Researcher: The target is a MazF family transcriptional regulator from Eubacteriales.

Target sequence: MPERRDIYTAIIYYRGQSGASKLRPVVILNELENNIVTIAEITSVPPKKNPGFYDKFKEEIVNWEKCGLAEPSWVKCFKENTHNINIGRLHDKIGVMDSQDFENAVMNMYYNN

Starting nanobody, numbered sequentially along its chain: EVQLVESGGGLVKPGGSLRLSCAASGFTKNFEFMAWFRQAPGKEREFVSAIGRSKNTRYVDSVKGRFTISRDNAKNSLYLQMNSLRAEDTAVYYCAAAPFFLALPDHFHYWGQGTLVTVSS

Backbone model:
């Protein structure tokens, strides 16, 4: 059973590209009933030096290597980058996000959304 | 029944200090997240500061360096030390708590009744 702070790969469908999908890292934000979890997307695309609107929603994962991510990464904290999905869409467990990185990401969501 | 009760509000001159407290009862575990919000007359309630169980903190820019949030996990208590107070800090301050993240319109499950802070000459 996936737990809060777990990092998995999951299939993410992109709007406007019918049938297009990609395995992306996600962090489990919460466990819901009926095998549903709330997840947030993780990206390796850093915020721009001259930031746009969405760059404030990219929260750094300081300990990305310890939690099993392959490169420096950010949680996408904008509300449209969080999803309630069935656990059947989760593939491999990558690791567990440390509690400080997790708390910072959630506090970004509280502050910015 | 979970209850959050704020205290420590009052009247203070600009440049002064206040310490707010929030006592939680009716919940046997630590809240994962606790926060302060404030609402000035005629304005929407706004985020002030939050603290996680591991004591990571976040502050709205207008209070950084002046306000310090803290928590006592053994007591389920939340504090806000407010220094260098300004007229624009005048508001009702609310304690909020969440046992876990929840993607709802209000991200916090429990709210206090508020304590008034007035900063005036």
């Amino acid at each position: 059973m996936p737990e809060r702070r777990d990092i998995y790969t999951a299939i993410i469908y992109y709007r406007g590209q019918s049938g297009a999908s990609k395995l992306r890292p996600v962090v489990i934000l919460n466990e819901l009933e009926n095998n549903i979890v709330t997840i947030a997307e993780i990206t390796s695309v850093p915020p721009k030096k001259n930031p746009g609107f969405y760059d404030k929603f990219k929260e750094e994962i300081v300990n990305w290597e310890k939690c099993g991510l392959a490169e420096p990464s950010w949680v996408k904290c904008f509300k449209e980058n969080t999803h309630n999905i069935n656990i059947g869409r989760l593939h491999d467990k990558i690791g567990v996000m440390d509690s400080q990185d997790f708390e910072n990401a959630v506090m970004n969501m509280y502050y910015n959304n | 029944e979970v209850q959050l009760v704020e205290s420590g509000g009052g009247l203070v001159k600009p440049g002064g200090s206040l310490r707010l407290s929030c006592a939680a009862s009716g919940f046997t575990k630590n809240f994962e997240f606790m926060a302060w919000f404030r609402q000035a007359p005629g304005k929407e309630r706004e985020f002030v500061s939050a603290i996680g169980r591991s004591k990571n903190t976040r502050y709205v820019d207008s209070v950084k360096g002046r306000f310090t949030i803290s928590r006592d996990n053994a007591k389920n208590s939340l504090y806000l030390q407010m220094n260098s107070l300004r007229a624009e800090d005048t508001a009702v301050y609310y304690c909020a708590a969440a046992p876990f993240f929840l993607a709802l319109p209000d991200h916090f499950h429990y709210w206090g009744q508020g304590t008034l802070v007035t900063v005036s000459s």

Modeller: All structures and outcomes here are computed predictions, not experimental measurements.

Researcher: The first trial changes the binder's arginine 53 to proline and asparagine 56 to aspartate, both in CDR2. What happens?

Modeller: Arg53 makes a backbone hydrogen bond to target Glu103, and Asn56 hydrogen-bonds to target Gln100 and Asn104. The variant ranks far lower than the start, with no reliable pose. Proline lacks a backbone NH and aspartate could repel Glu103, so either may be responsible.

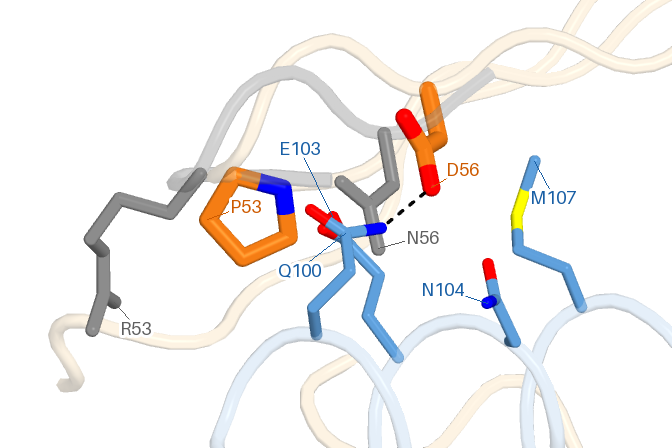
Arginine 53 to proline and asparagine 56 to aspartate, with old side chains gray, new ones orange, and target residues including Gln100, Glu103 and Asn104 blue. Here and below, any dashes link polar atoms that lie close in one sampled model; only those that persist from model to model count as bonds in the text.

Researcher: What about alanine 50 to isoleucine with asparagine 56 to leucine?

Modeller: Ala50, also in CDR2, rests against target Met107, while Asn56 makes those hydrogen bonds. The ranking is about unchanged, so the start remains the current lead. Both new residues touch Met107, Ile50 reaches target Tyr110, and binder Arg58 bonds to target Asn104. These gains may offset the lost bonds.

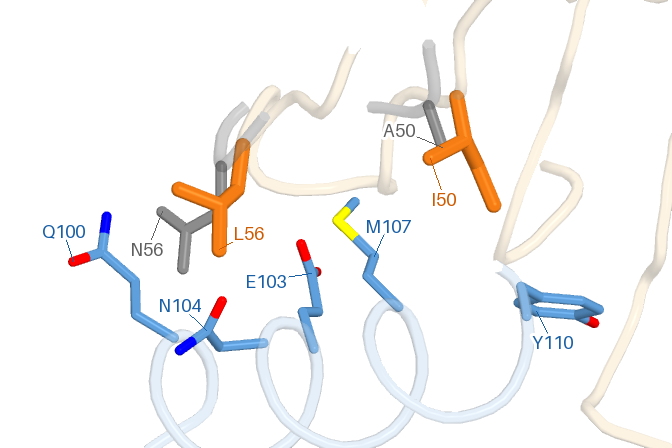
Alanine 50 to isoleucine and asparagine 56 to leucine, with target Met107 and Tyr110.

Researcher: And arginine 58 to lysine with histidine 107 to aspartate?

Modeller: In CDR2, Arg58 forms a salt bridge with target Glu59 and lies against Met107, Asn108 and Tyr111. In CDR3, His107 touches target Tyr110. This pair scores below the start and cannot be placed confidently. Lysine preserves the charge, so aspartate beside an aromatic ring is a plausible but unproven cause.

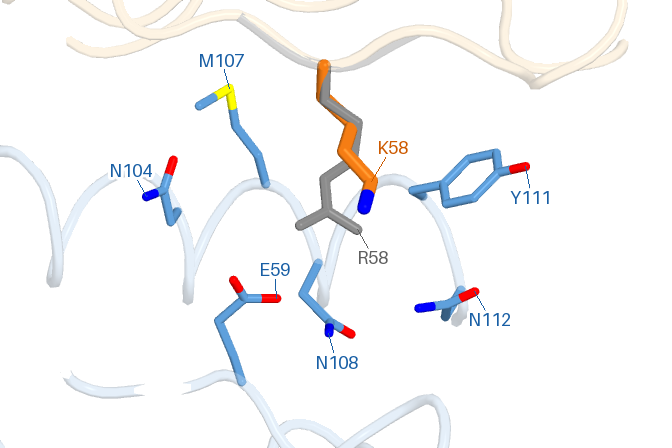
Arginine 58 to lysine, with target Glu59, Met107 and Tyr111.

Researcher: Next come glutamate 32 to tryptophan, serine 54 to tyrosine and arginine 58 to leucine.

Modeller: Glu32 in CDR1 pairs with target Arg4, Ser54 in CDR2 hydrogen-bonds to target Glu103, and Arg58 pairs with target Glu59. The combination is predicted to weaken binding greatly. No dependable pose emerges, perhaps because both salt bridges lose their charged binder partner.

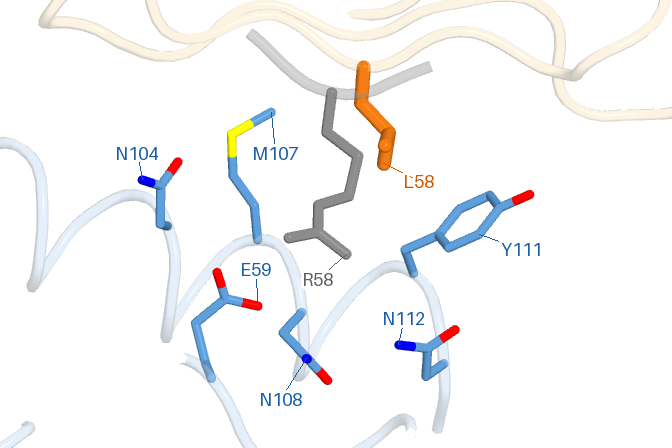
Arginine 58 to leucine, with target Glu59, Asn108 and Tyr111.

Researcher: In CDR3, how do alanine 103 to leucine, leucine 104 to proline and proline 105 to histidine fare?

Modeller: None of the old residues touches the target consistently. The variant scores about level with the start and is set aside. Pro104 meets target Leu29, Thr38, Thr82 and Met109, His105 meets target Lys79, and Leu103 only grazes the surface. Losses elsewhere, including the salt bridge to target Arg4, may cancel the benefit.

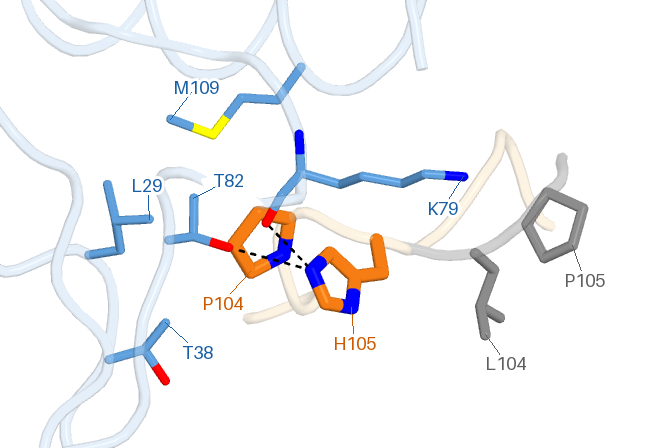
Leucine 104 to proline and proline 105 to histidine near target Thr38, Lys79 and Thr82, with the old binder overlaid on the new pose.

Researcher: What of asparagine 56 to leucine with threonine 57 to aspartate?

Modeller: Asn56 bonds to target Gln100 and Asn104, and neighbouring Thr57 just brushes target Met107. The pair ranks lower than the start, and its placement is uncertain. Leu56 is tolerated alongside Ile50, so the cost may come from the new charge or from lacking Ile50's compensating packing.

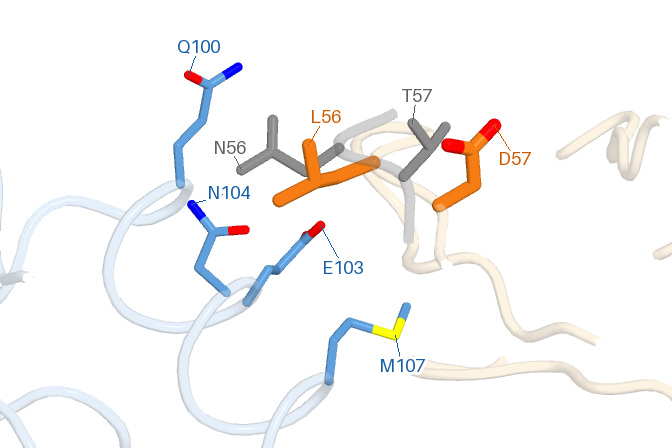
Asparagine 56 to leucine and threonine 57 to aspartate, with target Gln100, Asn104 and Met107.

Researcher: Take glutamate 32 to glutamine, arginine 53 to asparagine and phenylalanine 101 to tyrosine.

Modeller: Glu32 and Arg53 engage target Arg4 and Glu103 respectively. Phe101 in CDR3 sits against target Leu29, Val106, Met109 and Tyr110, with a backbone bond to Asn30. These substitutions are predicted to weaken binding. Without a trustworthy pose, I can only suggest the missing charge or a hydroxyl entering that hydrophobic patch.

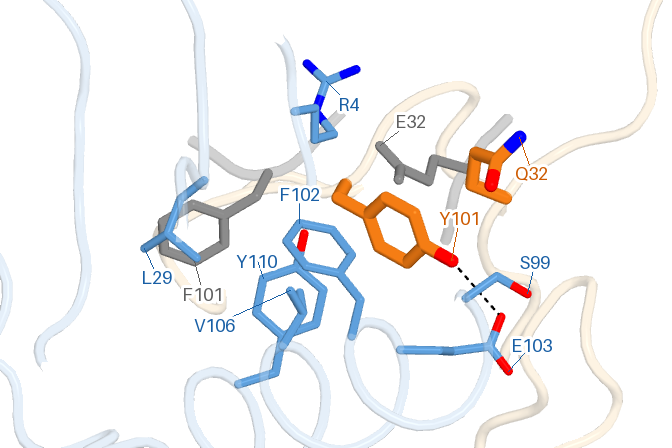
Glutamate 32 to glutamine and phenylalanine 101 to tyrosine, with target Arg4, Leu29 and Val106.

Researcher: How about serine 54 to histidine, phenylalanine 101 to valine and histidine 107 to tyrosine?

Modeller: Ser54 bonds to target Glu103, Phe101 covers the hydrophobic patch, and His107 leans on target Tyr110. The result scores below the start, without a settled pose. Valine may be too short for the patch, although its effect is not isolated.

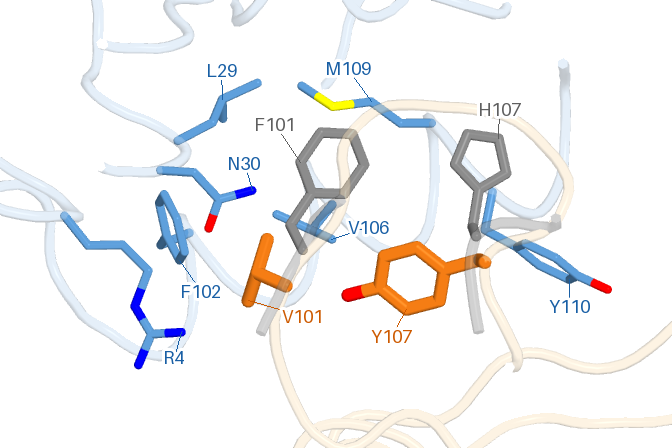
Phenylalanine 101 to valine and histidine 107 to tyrosine, with target Leu29, Val106 and Tyr110.

Researcher: And serine 54 to leucine, arginine 58 to lysine and proline 105 to histidine?

Modeller: Ser54 bonds to target Glu103, Arg58 pairs with target Glu59, and Pro105 has no steady partner. This design ranks far higher and becomes the current lead, carrying all three substitutions forward. Leu54 keeps the backbone bond while lying along the target helix at Ser99, Gln100 and Glu103. Lys58 retains the salt bridge, His105 reaches target Lys79, and binder Asn56 adds bonds to Glu103, though some packing elsewhere is lost. Lys58 and His105 appear in earlier combinations without a gain, making Leu54's broader contact an attractive explanation, but the credit belongs to the set.

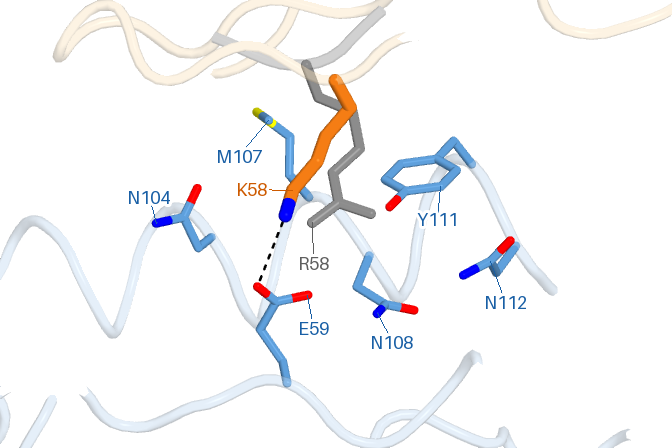
Arginine 58 to lysine, with target Glu59, Met107 and Tyr111.

Researcher: From that lead, what do phenylalanine 33 to tryptophan, leucine 102 to phenylalanine and aspartate 106 to threonine do?

Modeller: Phe33 in CDR1 contacts target Val106, Met107 and Tyr110. In CDR3, Leu102 skims target Asn30 and Tyr110, and Asp106 hydrogen-bonds to that tyrosine. The variant scores far below the current lead and has no convincing pose. Larger rings may crowd the helix, or threonine may fail to replace Asp106's bond.

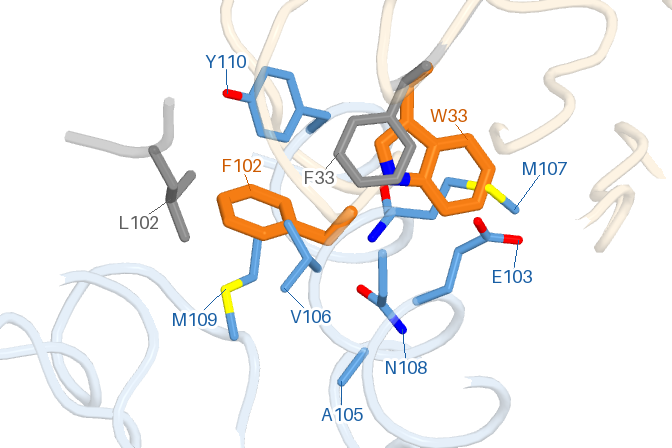
Phenylalanine 33 to tryptophan and leucine 102 to phenylalanine, overlaid on the earlier design's pose near target Val106, Met107 and Tyr110.

Researcher: Next is glycine 52 to asparagine with leucine 102 to tyrosine.

Modeller: Gly52 in CDR2 lightly touches target Glu103 and Met107, as Leu102 does target Asn30 and Tyr110. This is predicted to weaken binding sharply, and the binder's position is unresolved. Both substitutions add bulk where there may be little room.

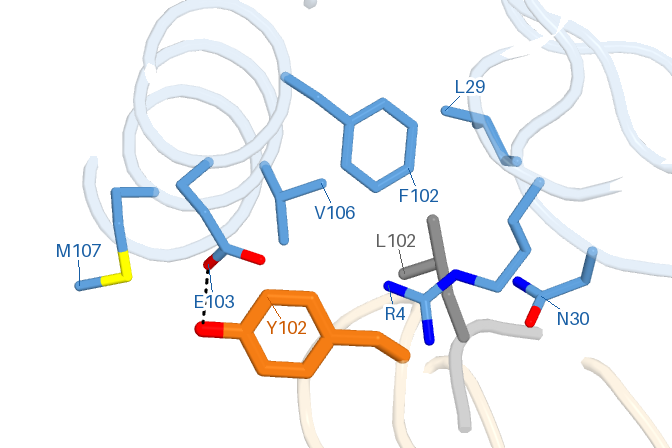
Leucine 102 to tyrosine, with target Leu29, Asn30 and Val106.

Researcher: What about arginine 53 to leucine, alanine 98 to arginine and leucine 102 to serine?

Modeller: Arg53 bonds to target Glu103, Ala98 in CDR3 sits against target Tyr110, and Leu102 makes its glancing contacts. The design ranks much lower. Leu53 keeps the backbone bond, Arg98 bonds to Tyr110, and Ser102 makes a backbone bond to target Asn30. However, binder Asp106 and Phe108 stop packing against Tyr110, suggesting that the long arginine disrupts more than the new bonds repay.

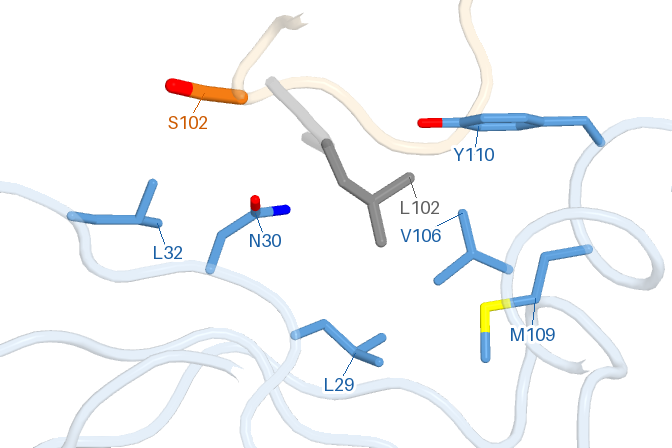
Leucine 102 to serine, with target Asn30 and Tyr110.

Researcher: And lysine 58 to arginine with leucine 104 to proline?

Modeller: Lys58 pairs with target Glu59, and Leu104 now touches target Thr82, His83 and Asn84. The ranking hardly moves, so the current lead stays. Arg58 keeps the salt bridge and bonds to target Tyr111, while Pro104 meets target Thr38 and Thr82. Either positive residue seems workable at binder position 58.

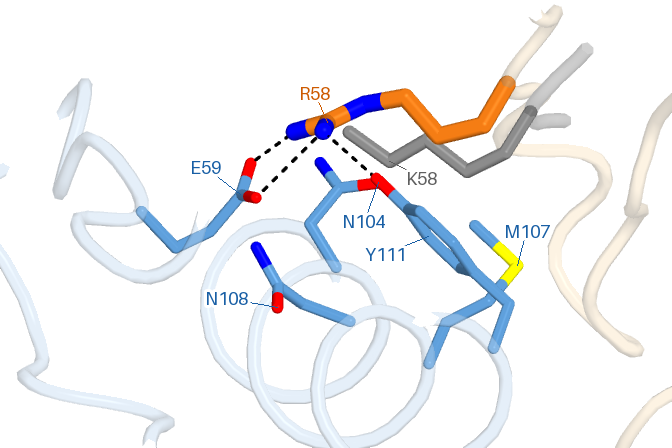
Lysine 58 to arginine, with target Glu59 and Tyr111.

Researcher: How does phenylalanine 100 to aspartate fare with histidine 107 to leucine?

Modeller: In the current lead's CDR3, Phe100 has no stable contact, and His107 only grazes target Tyr110 and Asn113. The pair scores below that lead. Asp100 finds no partner. Leu107 settles against Tyr110, but binder Ala98, Asp106 and Phe108 lose their packing there, which may outweigh hydrogen bonds gained elsewhere.

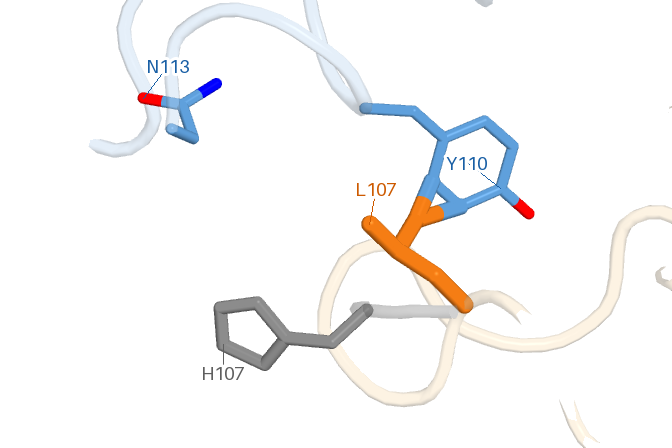
Histidine 107 to leucine, with target Tyr110 and Asn113.

Researcher: Consider phenylalanine 33 to tyrosine, lysine 58 to serine and phenylalanine 101 to leucine.

Modeller: Phe33 lies against target Val106, Met107 and Tyr110, Lys58 pairs with target Glu59, and Phe101 here touches target Asn30. Together they rank far lower, leaving no credible pose. Serine cannot form the salt bridge, and altering both phenylalanines may disturb hydrophobic packing.

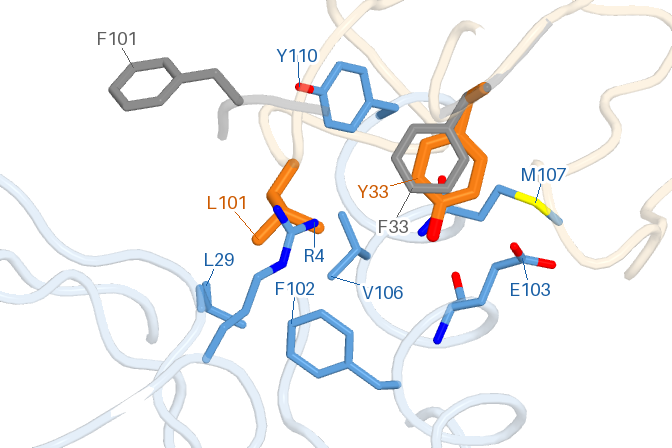
Phenylalanine 33 to tyrosine and phenylalanine 101 to leucine, overlaid on the earlier design's pose near target Leu29, Val106 and Tyr110.

Researcher: What about phenylalanine 100 to alanine with leucine 104 to proline?

Modeller: Phe100 lacks a steady partner, and Leu104 touches target Thr82, His83 and Asn84. The pair is predicted to strengthen binding, and both substitutions enter the current lead. Ala100 makes a backbone bond to target Tyr110. Pro104 contacts target Thr38, Thr82 and Met109, with a backbone bond to Asn113. Binder Phe101 regains target Met109, though Lys58 leaves target Met107. Since Pro104 brings no net gain in earlier combinations, the smaller alanine and rigid proline may reshape the loop together.

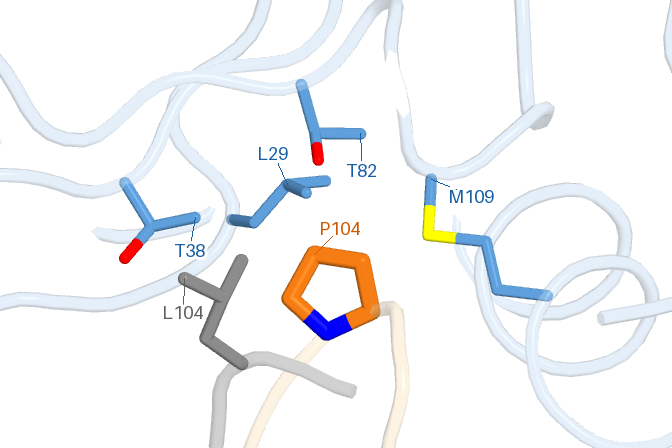
Leucine 104 to proline near target Thr38, Thr82 and Met109, with the old binder overlaid on the new pose.

Researcher: Next come alanine 50 to glycine, asparagine 56 to aspartate and phenylalanine 101 to valine.

Modeller: Ala50 touches target Met107, Asn56 bonds to target Gln100 and Glu103, and Phe101 covers the hydrophobic patch. The variant scores far below the current lead and cannot be positioned reliably. Reduced nonpolar packing and a negative charge beside Glu103 could both contribute.

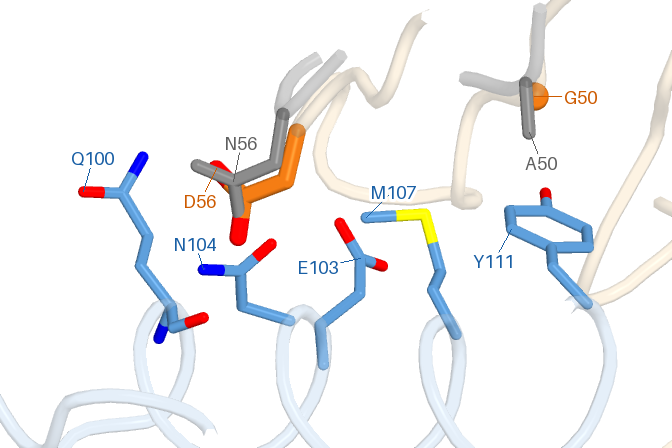
Alanine 50 to glycine and asparagine 56 to aspartate, with target Gln100, Glu103 and Met107.

Researcher: And alanine 98 to isoleucine with alanine 103 to leucine?

Modeller: Ala98 rests against target Tyr110, which Ala103 only brushes. This design ranks much lower. Ile98 keeps the contact, while Leu103 touches target Asn30 and makes a backbone bond to Tyr110. But binder Ala100 loses its bond, and Ala50 and Phe101 leave target Met107 and Leu29 respectively. The extra bulk may shift the binder out of its close fit.

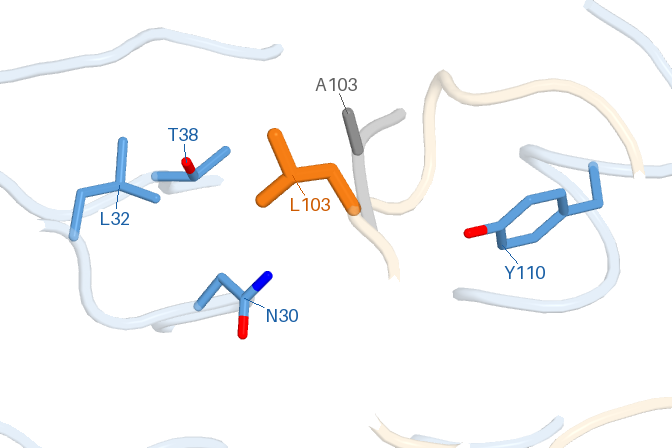
Alanine 103 to leucine, with target Asn30 and Tyr110.

Researcher: Which design is best overall?

Modeller: It combines serine 54 to leucine, arginine 58 to lysine, phenylalanine 100 to alanine, leucine 104 to proline and proline 105 to histidine. It ranks far higher than the start, with moderate confidence in its predicted interface.

Final sequence: EVQLVESGGGLVKPGGSLRLSCAASGFTKNFEFMAWFRQAPGKEREFVSAIGRLKNTKYVDSVKGRFTISRDNAKNSLYLQMNSLRAEDTAVYYCAAAPAFLAPHDHFHYWGQGTLVTVSS

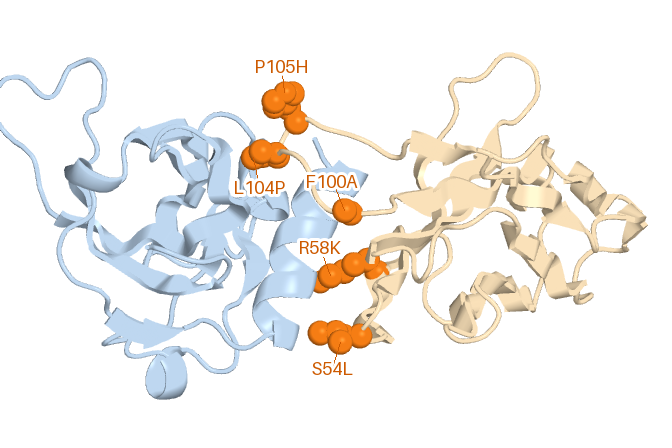
The whole final complex, with the target pale blue, the binder pale orange and side chains that differ from the start as orange spheres.

Researcher: So what does this target want from a binder?

Modeller: The predictions favor a close fit along the target's helical stretch from Ser99 to Tyr111. Because substitutions come in groups, individual preferences remain inferences.

At the centre, they favor binder Phe33 and Phe101 over the hydrophobic surface of target Leu29, Val106, Met107, Met109 and Tyr110. Binder Ala98, Asp106 and Phe108 surround Tyr110, and framework Phe47 meets target Tyr111. In CDR2, the favored set has Leu54 along the helix, neutral Asn56 bonding to target Gln100 and Glu103, and a nonpolar side chain at position 50. Charges are complementary, with binder Glu32 facing target Arg4 and lysine or arginine at binder position 58 facing target Glu59. In CDR3, small Ala100 with Pro104 and His105 suits a loop that makes backbone bonds and reaches target Thr38, Thr82 and Lys79.

The predictions disfavor combinations that remove either salt bridge, replace the central phenylalanines, put aspartate at binder position 56, or enlarge binder positions 52, 98 or 102. They also argue against adding contacts at the expense of the existing packing around target Tyr110.